A tryptophan just ahead of the active-site cysteines is the most distinctive residue of this site on a Bacteroidota thioredoxin. The binder is an antibody Fv. Nothing here has been measured: structures and binding effects alike are computed predictions.

Target sequence: MNSFETHIKGDKPVIVDFFAEWCGPCKMMPPILKEVKDKVGEKATVLKMDIDKNPAYARRYGVQSVPTLMIFRNGQVVWRTSGVTPAREIIRQLDQL

Starting design: VH: EVQLVESGGGLVQPGGSLRLSCAASGFTFSKFPMNWVRQAPGKGLEWVANIGPGGYNTYYVDSVRGRFTISRDNAKNSLYLQMNSLRAEDTAVYYCARGIYDEDIPDDGVFAYWGQGTLVTVSS VL: DIQMTQSPSTLSASVGDRVTITCRASQSVYNFLAWYQQKPRKAPKLLIYKASTLQSGVPSRFSGSGSGTEFTLTISSLQPDDFATYYCQQAQKIPLTFGGGTKVEIK

Predicted complex (target, then binder):
Amino acid sequence: MNSFETHIKGDKPVIVDFFAEWCGPCKMMPPILKEVKDKVGEKATVLKMDIDKNPAYARRYGVQSVPTLMIFRNGQVVWRTSGVTPAREIIRQLDQL
Amino acid sequence: EVQLVESGGGLVQPGGSLRLSCAASGFTFSKFPMNWVRQAPGKGLEWVANIGPGGYNTYYVDSVRGRFTISRDNAKNSLYLQMNSLRAEDTAVYYCARGIYDEDIPDDGVFAYWGQGTLVTVSS
Amino acid sequence: DIQMTQSPSTLSASVGDRVTITCRASQSVYNFLAWYQQKPRKAPKLLIYKASTLQSGVPSRFSGSGSGTEFTLTISSLQPDDFATYYCQQAQKIPLTFGGGTKVEIK
Repeated sequence: MNSFETHIKGDKPVIVDFFAEWCGPCKMMPPILKEVKDKVGEKATVLKMDIDKNPAYARRYGVQSVPTLMIFRNGQVVWRTSGVTPAREIIRQLDQL
Repeated sequence: EVQLVESGGGLVQPGGSLRLSCAASGFTFSKFPMNWVRQAPGKGLEWVANIGPGGYNTYYVDSVRGRFTISRDNAKNSLYLQMNSLRAEDTAVYYCARGIYDEDIPDDGVFAYWGQGTLVTVSS
Repeated sequence: DIQMTQSPSTLSASVGDRVTITCRASQSVYNFLAWYQQKPRKAPKLLIYKASTLQSGVPSRFSGSGSGTEFTLTISSLQPDDFATYYCQQAQKIPLTFGGGTKVEIK
């Protein structure tokens, strides 16, 4: 069982950053997600998913653009957004879970 | 020297099909996502479709989703657009386009290289 | 989708004029904004990307500014080669979208 599937099936929220190496806007997401992680600590896990290396996952979850951010909990997508998303919005969504 | 050469345009009746090709040279084709952009006569530019470097991830403008299929053959350095169920509003010059490559950061979605275009006319 | 509104649609100017073209996005595109020049029956030519970075080989009389939702292309002293149609385009997210174009005509 790979690490991605193990993480998303837990009850702890998992933030997944779907990205591509060729995507300019995607480069803004790592520092934003570091800010999120610094503020929420162990309450959430942050993972990255390269859509070129994982096309089956990109298709399964309907990734139609990059960057796309998803929050998983208990194997389900509980929130998603496309484009660069500020840390305060991501934290707000985590607080509403 | 980066070159993109489109072909396959022509006159077709509504409901018909066409397959466009774009021959690429002067760069490592398999490292770049590729795009189709169209321009109706006398009108502005419209992005149509994108395909990732490996050919697995494809994206479409809503007006063509389900009718057009973007594909690539990296061994032949070729990009394709299969256009089915063509409509009068699909009449346009179709351009093959590649994103800018910045040594620091690759950036798709900013089109530094364009082909000459191939005209598709959908008319009774 | 991010809508790009470009103004004016047509602009009459003389050689030597300072020309300013505006592009507005319906939501933030940060600095992921490009400008293109297109002449009749030719493919577009990239002028500026990342809002203000001049593409190689583009004359320095072209400049871009702005961020977020409002952007400007400026030609400091219009030359005969600059009579063309200009398009902005956001690259922040798919679908990639273009402004409606600005035709710069000789006065």

Binder residues are marked HC (heavy chain) or LC (light chain). Numbering runs sequentially along each chain, not by an antibody scheme, and the tryptophan is target W22. Each step mutates the incumbent, the best design so far.

## Step 1: HC D108E

Problem: HC D108 in CDR-H3 rests against target W22, and their backbones share a hydrogen bond. What does the longer acid of HC D108E do?

Solution: Predicted binding is reduced, and the starting design stays. The variant cannot be placed reliably, so its contacts are unknown. The extra methylene may fit poorly beside the tryptophan.

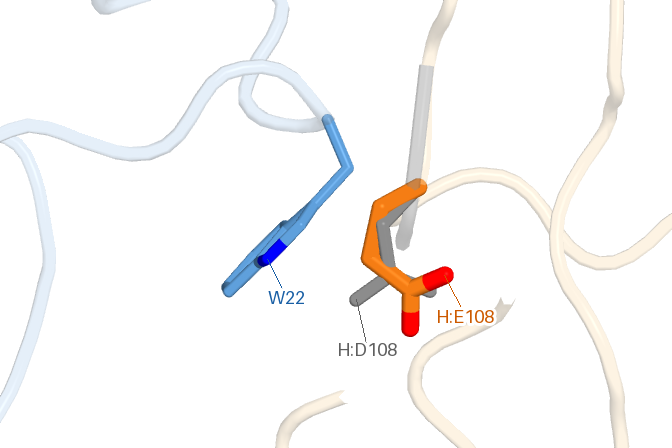
HC D108E beside target W22, with the old side chain gray, the new one orange and the target blue. Dashes in these pictures mark polar contacts in a single prediction; the text counts only contacts that most of the models share.

## Step 2: LC A91M

Problem: LC A91 in CDR-L3 only grazes target P25. How does the larger side chain of LC A91M fare?

Solution: It ranks worse and is dropped. No dependable binding geometry emerges, so the idea that methionine crowds the interface is only a guess.

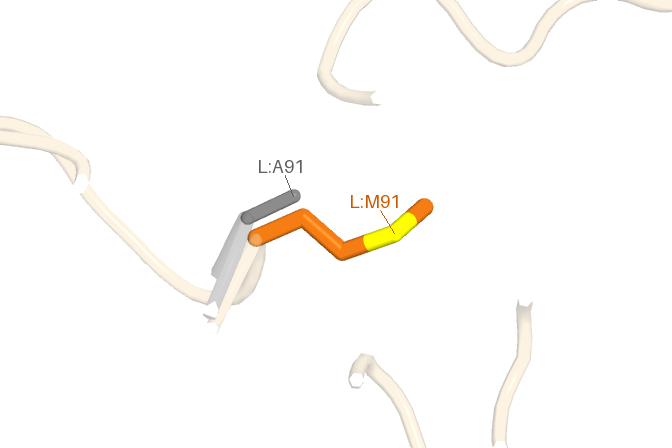
LC A91M overlaid on the earlier design's pose, with no target residue near enough to draw.

## Step 3: HC I105Y/D108T and LC K93R

Problem: In CDR-H3, HC I105 has no lasting target contact and HC D108 holds target W22. LC K93 in CDR-L3 touches target S82. What follows from HC I105Y/D108T with LC K93R?

Solution: The combination ranks worse, and none of it is kept. Its placement is uncertain, and no single mutation can be blamed, though this step, like step 1, removes the aspartate beside target W22.

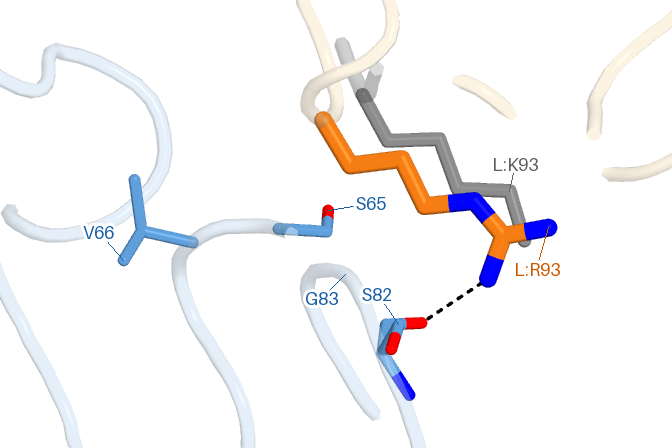
LC K93R with target S65, V66, S82 and G83.

## Step 4: LC I94S

Problem: LC I94 in CDR-L3 lies against target S65. What happens when LC I94S makes it small and polar?

Solution: Predicted binding is greatly improved, and the variant becomes the incumbent. LC S94 still touches target S65. A small side chain able to form hydrogen bonds probably suits this polar neighbour better than a branched hydrocarbon does.

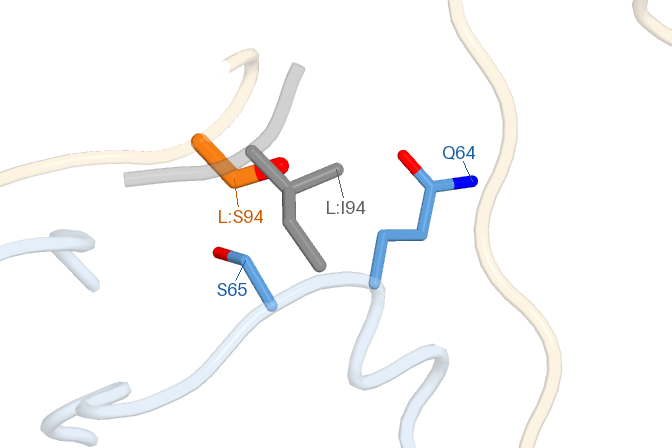
LC I94S with target Q64 and S65.

## Step 5: HC Y59F

Problem: HC Y59 in CDR-H2 meets target Q64 and S65. Does removing its hydroxyl with HC Y59F matter?

Solution: The design ranks far better, and the mutation is carried forward. HC F59 keeps those neighbours and adds target I51, while LC K93 leaves target S82. Without a hydroxyl to accommodate, the ring likely settles more easily against the nonpolar isoleucine.

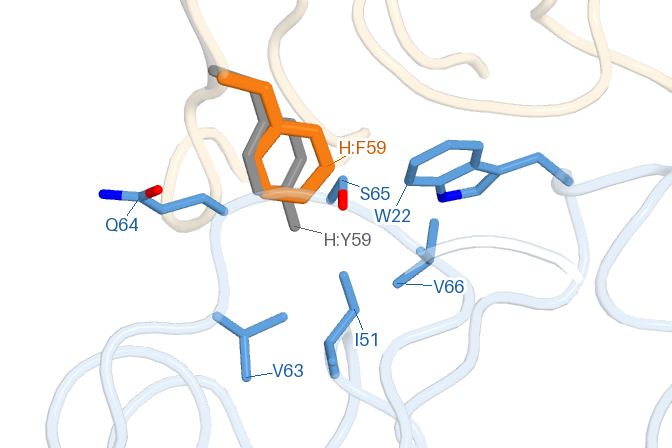
HC Y59F among target W22, I51, V63, Q64, S65 and V66.

## Step 6: HC Y101D

Problem: HC Y101 in CDR-H3 makes no consistent contact with the target. What is the effect of placing an acid there, HC Y101D?

Solution: Predicted binding is reduced, so tyrosine stays. The aspartate finds no partner either, but HC D107 stops packing against target G24 and LC K93 regains target S82. The tyrosine may help shape the loop that carries HC D107.

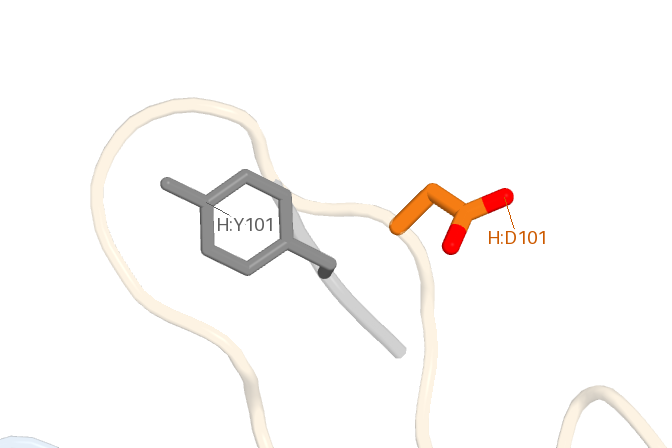
HC Y101D, with no target residue close enough to show.

## Step 7: HC P33V

Problem: HC P33 in CDR-H1 sits against target W22. How does HC P33V, nonpolar and similar in size, compare?

Solution: Valine ranks worse and is set aside. It still touches target W22, and the same shifts appear elsewhere as in step 6. The contacts offer no clear explanation, though proline's rigid ring may match the tryptophan better.

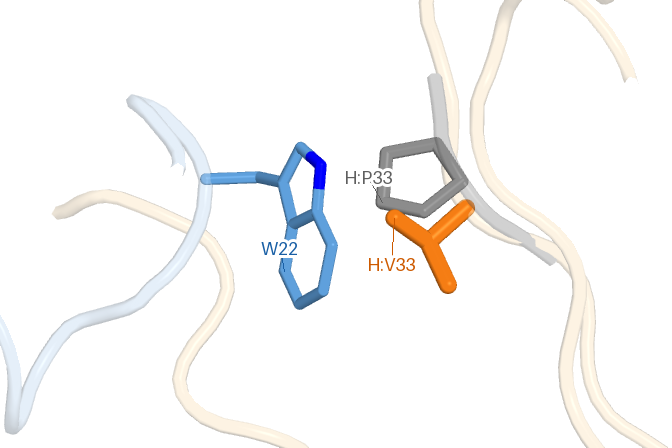
HC P33V next to target W22.

## Step 8: HC T58K

Problem: HC T58 lies between interface residues in CDR-H2 but does not itself engage the target. What does the positive charge of HC T58K do?

Solution: Predicted binding is essentially unchanged, and the incumbent stands. Lysine also stays clear of the target, probably pointing into solvent.

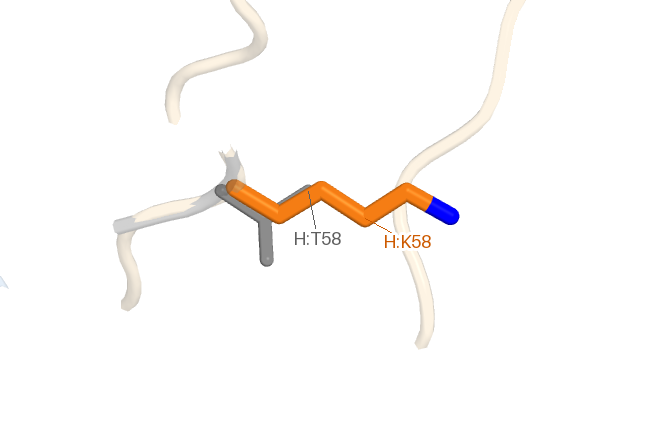
HC T58K, with no target residue within drawing range.

## Step 9: HC G54K

Problem: HC G54 in CDR-H2 has no regular partner on the target. What happens when HC G54K gives it a long, charged side chain?

Solution: The variant ranks about the same and is not adopted. Lysine forms no lasting contact. The shifts of steps 6 and 7 recur, which suggests that they alone do not explain those losses.

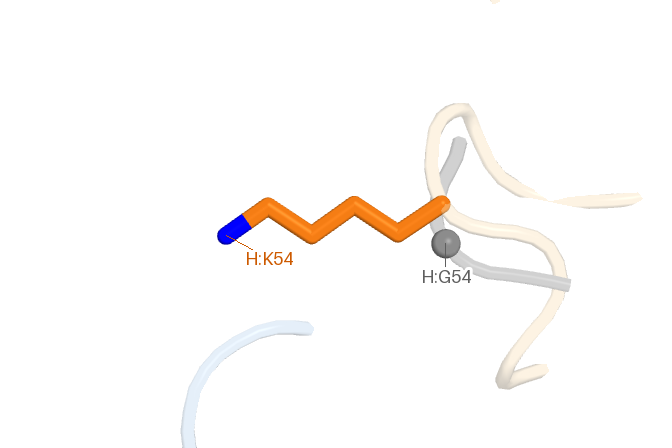
HC G54K, with no target residue near enough to appear.

## Step 10: HC F59Q/D107G and LC Q92F

Problem: HC F59 touches target I51, Q64 and S65. HC D107 in CDR-H3 lies against target G24 and hydrogen-bonds to its backbone, and LC Q92 in CDR-L3 meets target V84. How does HC F59Q/D107G with LC Q92F fare?

Solution: Predicted binding is sharply reduced, and the incumbent remains. HC Q59 keeps target Q64 and S65 but loses I51, and HC G107 only brushes target W22. LC F92 reaches target P25 and V84, while packing is lost between LC Y30 and target V84 and between LC K93 and target G83. Losing the HC F59 ring is a plausible cause, but the mutations are not separated.

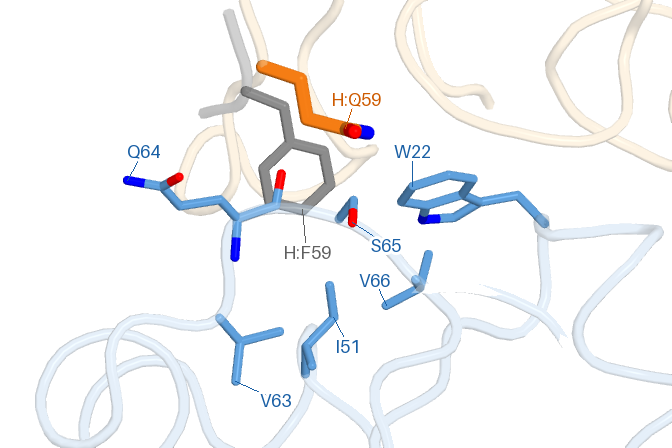
HC F59Q among target W22, I51, V63, Q64, S65 and V66.

## Step 11: HC N50V/G54K and LC L96H

Problem: HC N50 in CDR-H2 just reaches target W22, while HC G54 and LC L96, in CDR-L3, have no persistent target contact. What comes of HC N50V/G54K with LC L96H?

Solution: This design ranks better and takes over as the incumbent. None of the new residues engages the target steadily. Instead, HC Y56 gains target D52, HC F59 gains target V66 and HC I105 gains target K27, while HC D107 loses its packing against target G24. The effect is probably an indirect adjustment of the loops. HC G54K is neutral alone, but the credit cannot be assigned to any one mutation.

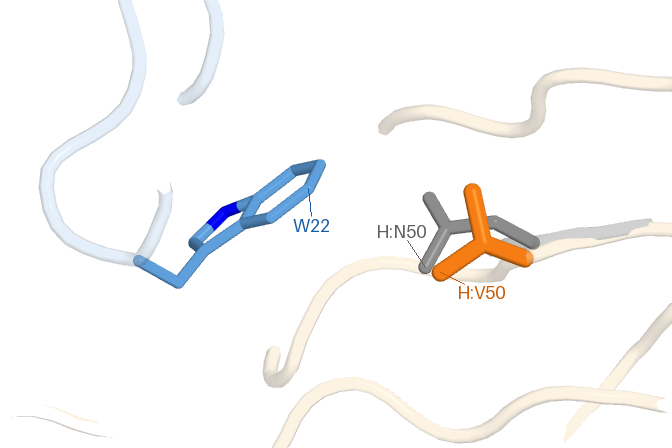
HC N50V near target W22.

## Step 12: HC F59T

Problem: HC F59 now contacts target W22, I51, Q64, S65 and V66. What does the smaller, polar side chain of HC F59T do here?

Solution: It ranks far worse, and phenylalanine stays. Threonine touches only target Q64, hydrogen-bonding to its backbone. HC Y56 loses target D52, HC I105 loses target K27, and the backbone bond between HC D108 and target W22 disappears. The new hydrogen bond apparently cannot replace the ring's broad nonpolar contact.

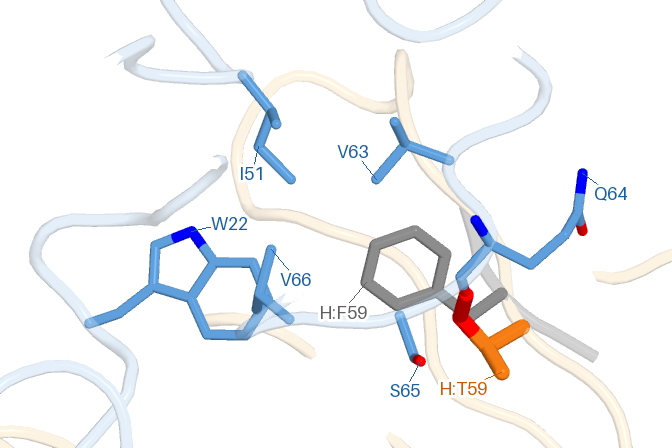
HC F59T among target W22, I51, V63, Q64, S65 and V66.

## Step 13: HC P33I

Problem: HC P33 still rests on target W22. What does the added nonpolar bulk of HC P33I bring?

Solution: Predicted binding is reduced, so proline is retained. Isoleucine touches target W22, but HC D108 loses both its packing and its backbone bond there, and target K27 passes from HC I105 to HC P106. Together with valine, this suggests that branched side chains fit less well than the compact ring.

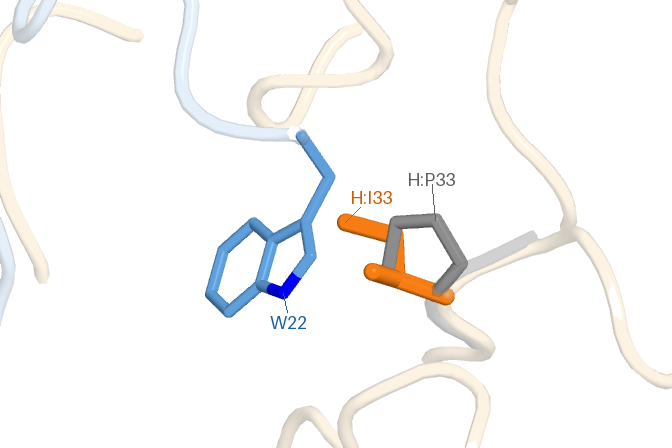
HC P33I next to target W22.

## Step 14: HC Y56F

Problem: HC Y56 in CDR-H2 leans on target D52 and P55. What changes when HC Y56F removes its hydroxyl?

Solution: The two designs rank about level, and the incumbent is kept. Phenylalanine makes the same contacts, so the hydroxyl seems to contribute little.

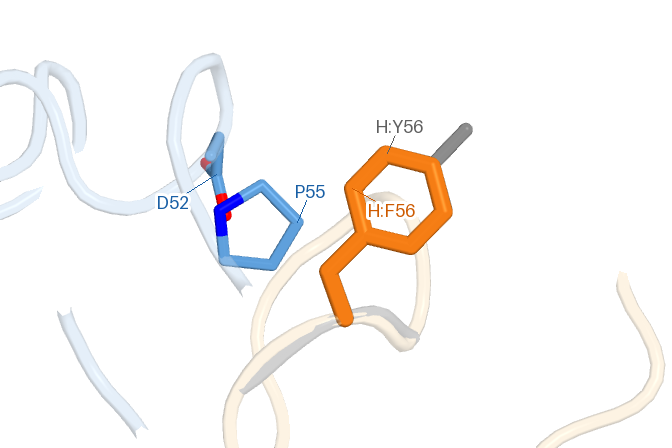
HC Y56F with target D52 and P55.

## Step 15: HC Y56K

Problem: HC Y56K replaces the same ring, beside target P55 and the acidic D52, with a positive charge. How does the design respond?

Solution: Predicted binding is about unchanged, and tyrosine stays. Lysine touches target P55 but does not pair with D52, and HC I105 loses target K27. This position appears tolerant, with no evident reward for an opposite charge.

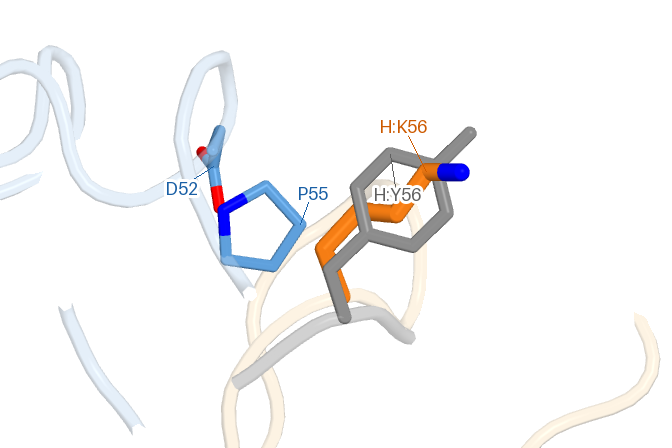
HC Y56K with target D52 and P55.

## What the target wants

The best design comes from step 11 and carries HC N50V/G54K/Y59F and LC I94S/L96H. It ranks far better than the start, and its interface is predicted with confidence.

Final design: VH: EVQLVESGGGLVQPGGSLRLSCAASGFTFSKFPMNWVRQAPGKGLEWVAVIGPKGYNTFYVDSVRGRFTISRDNAKNSLYLQMNSLRAEDTAVYYCARGIYDEDIPDDGVFAYWGQGTLVTVSS VL: DIQMTQSPSTLSASVGDRVTITCRASQSVYNFLAWYQQKPRKAPKLLIYKASTLQSGVPSRFSGSGSGTEFTLTISSLQPDDFATYYCQQAQKSPHTFGGGTKVEIK

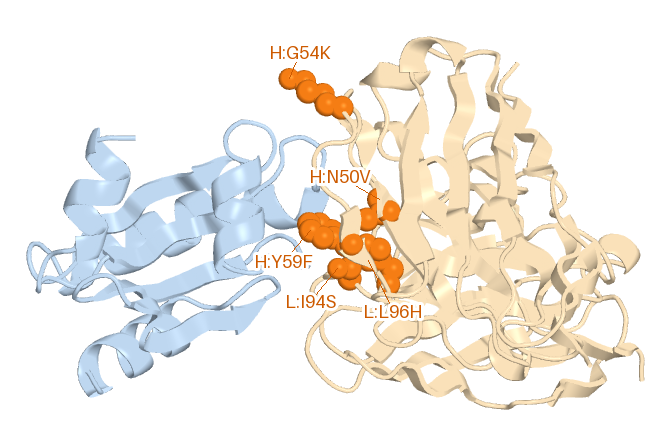
The whole final complex, with the target pale blue, the binder pale orange and side chains that differ from the start as orange spheres.

The predictions favor a binder that surrounds target W22 with HC P33, P53, F59 and D108. Of the residues tried, phenylalanine does best at HC 59, where it also reaches target I51 and V66. Proline is preferred at HC 33, and aspartate at HC 108.

They also favor a small polar residue at LC 94, where serine in the final model hydrogen-bonds to target S65 and the backbone of Q64. Further hydrogen bonds join HC N57 to target I51 and D52, LC Y30 and Q92 to the backbone of target V84, and LC K93 to target S82, while LC F32 covers target G24, P25 and M28. None of these further positions is tested alone.

HC 54, 56 and 58 tolerate the substitutions tried, but a position without target contact can still matter, as HC Y101D shows. The predictions argue against polar replacements for HC F59, branched side chains at HC 33, a longer acid at HC 108, methionine at LC 91 and hydrophobic bulk at LC 94.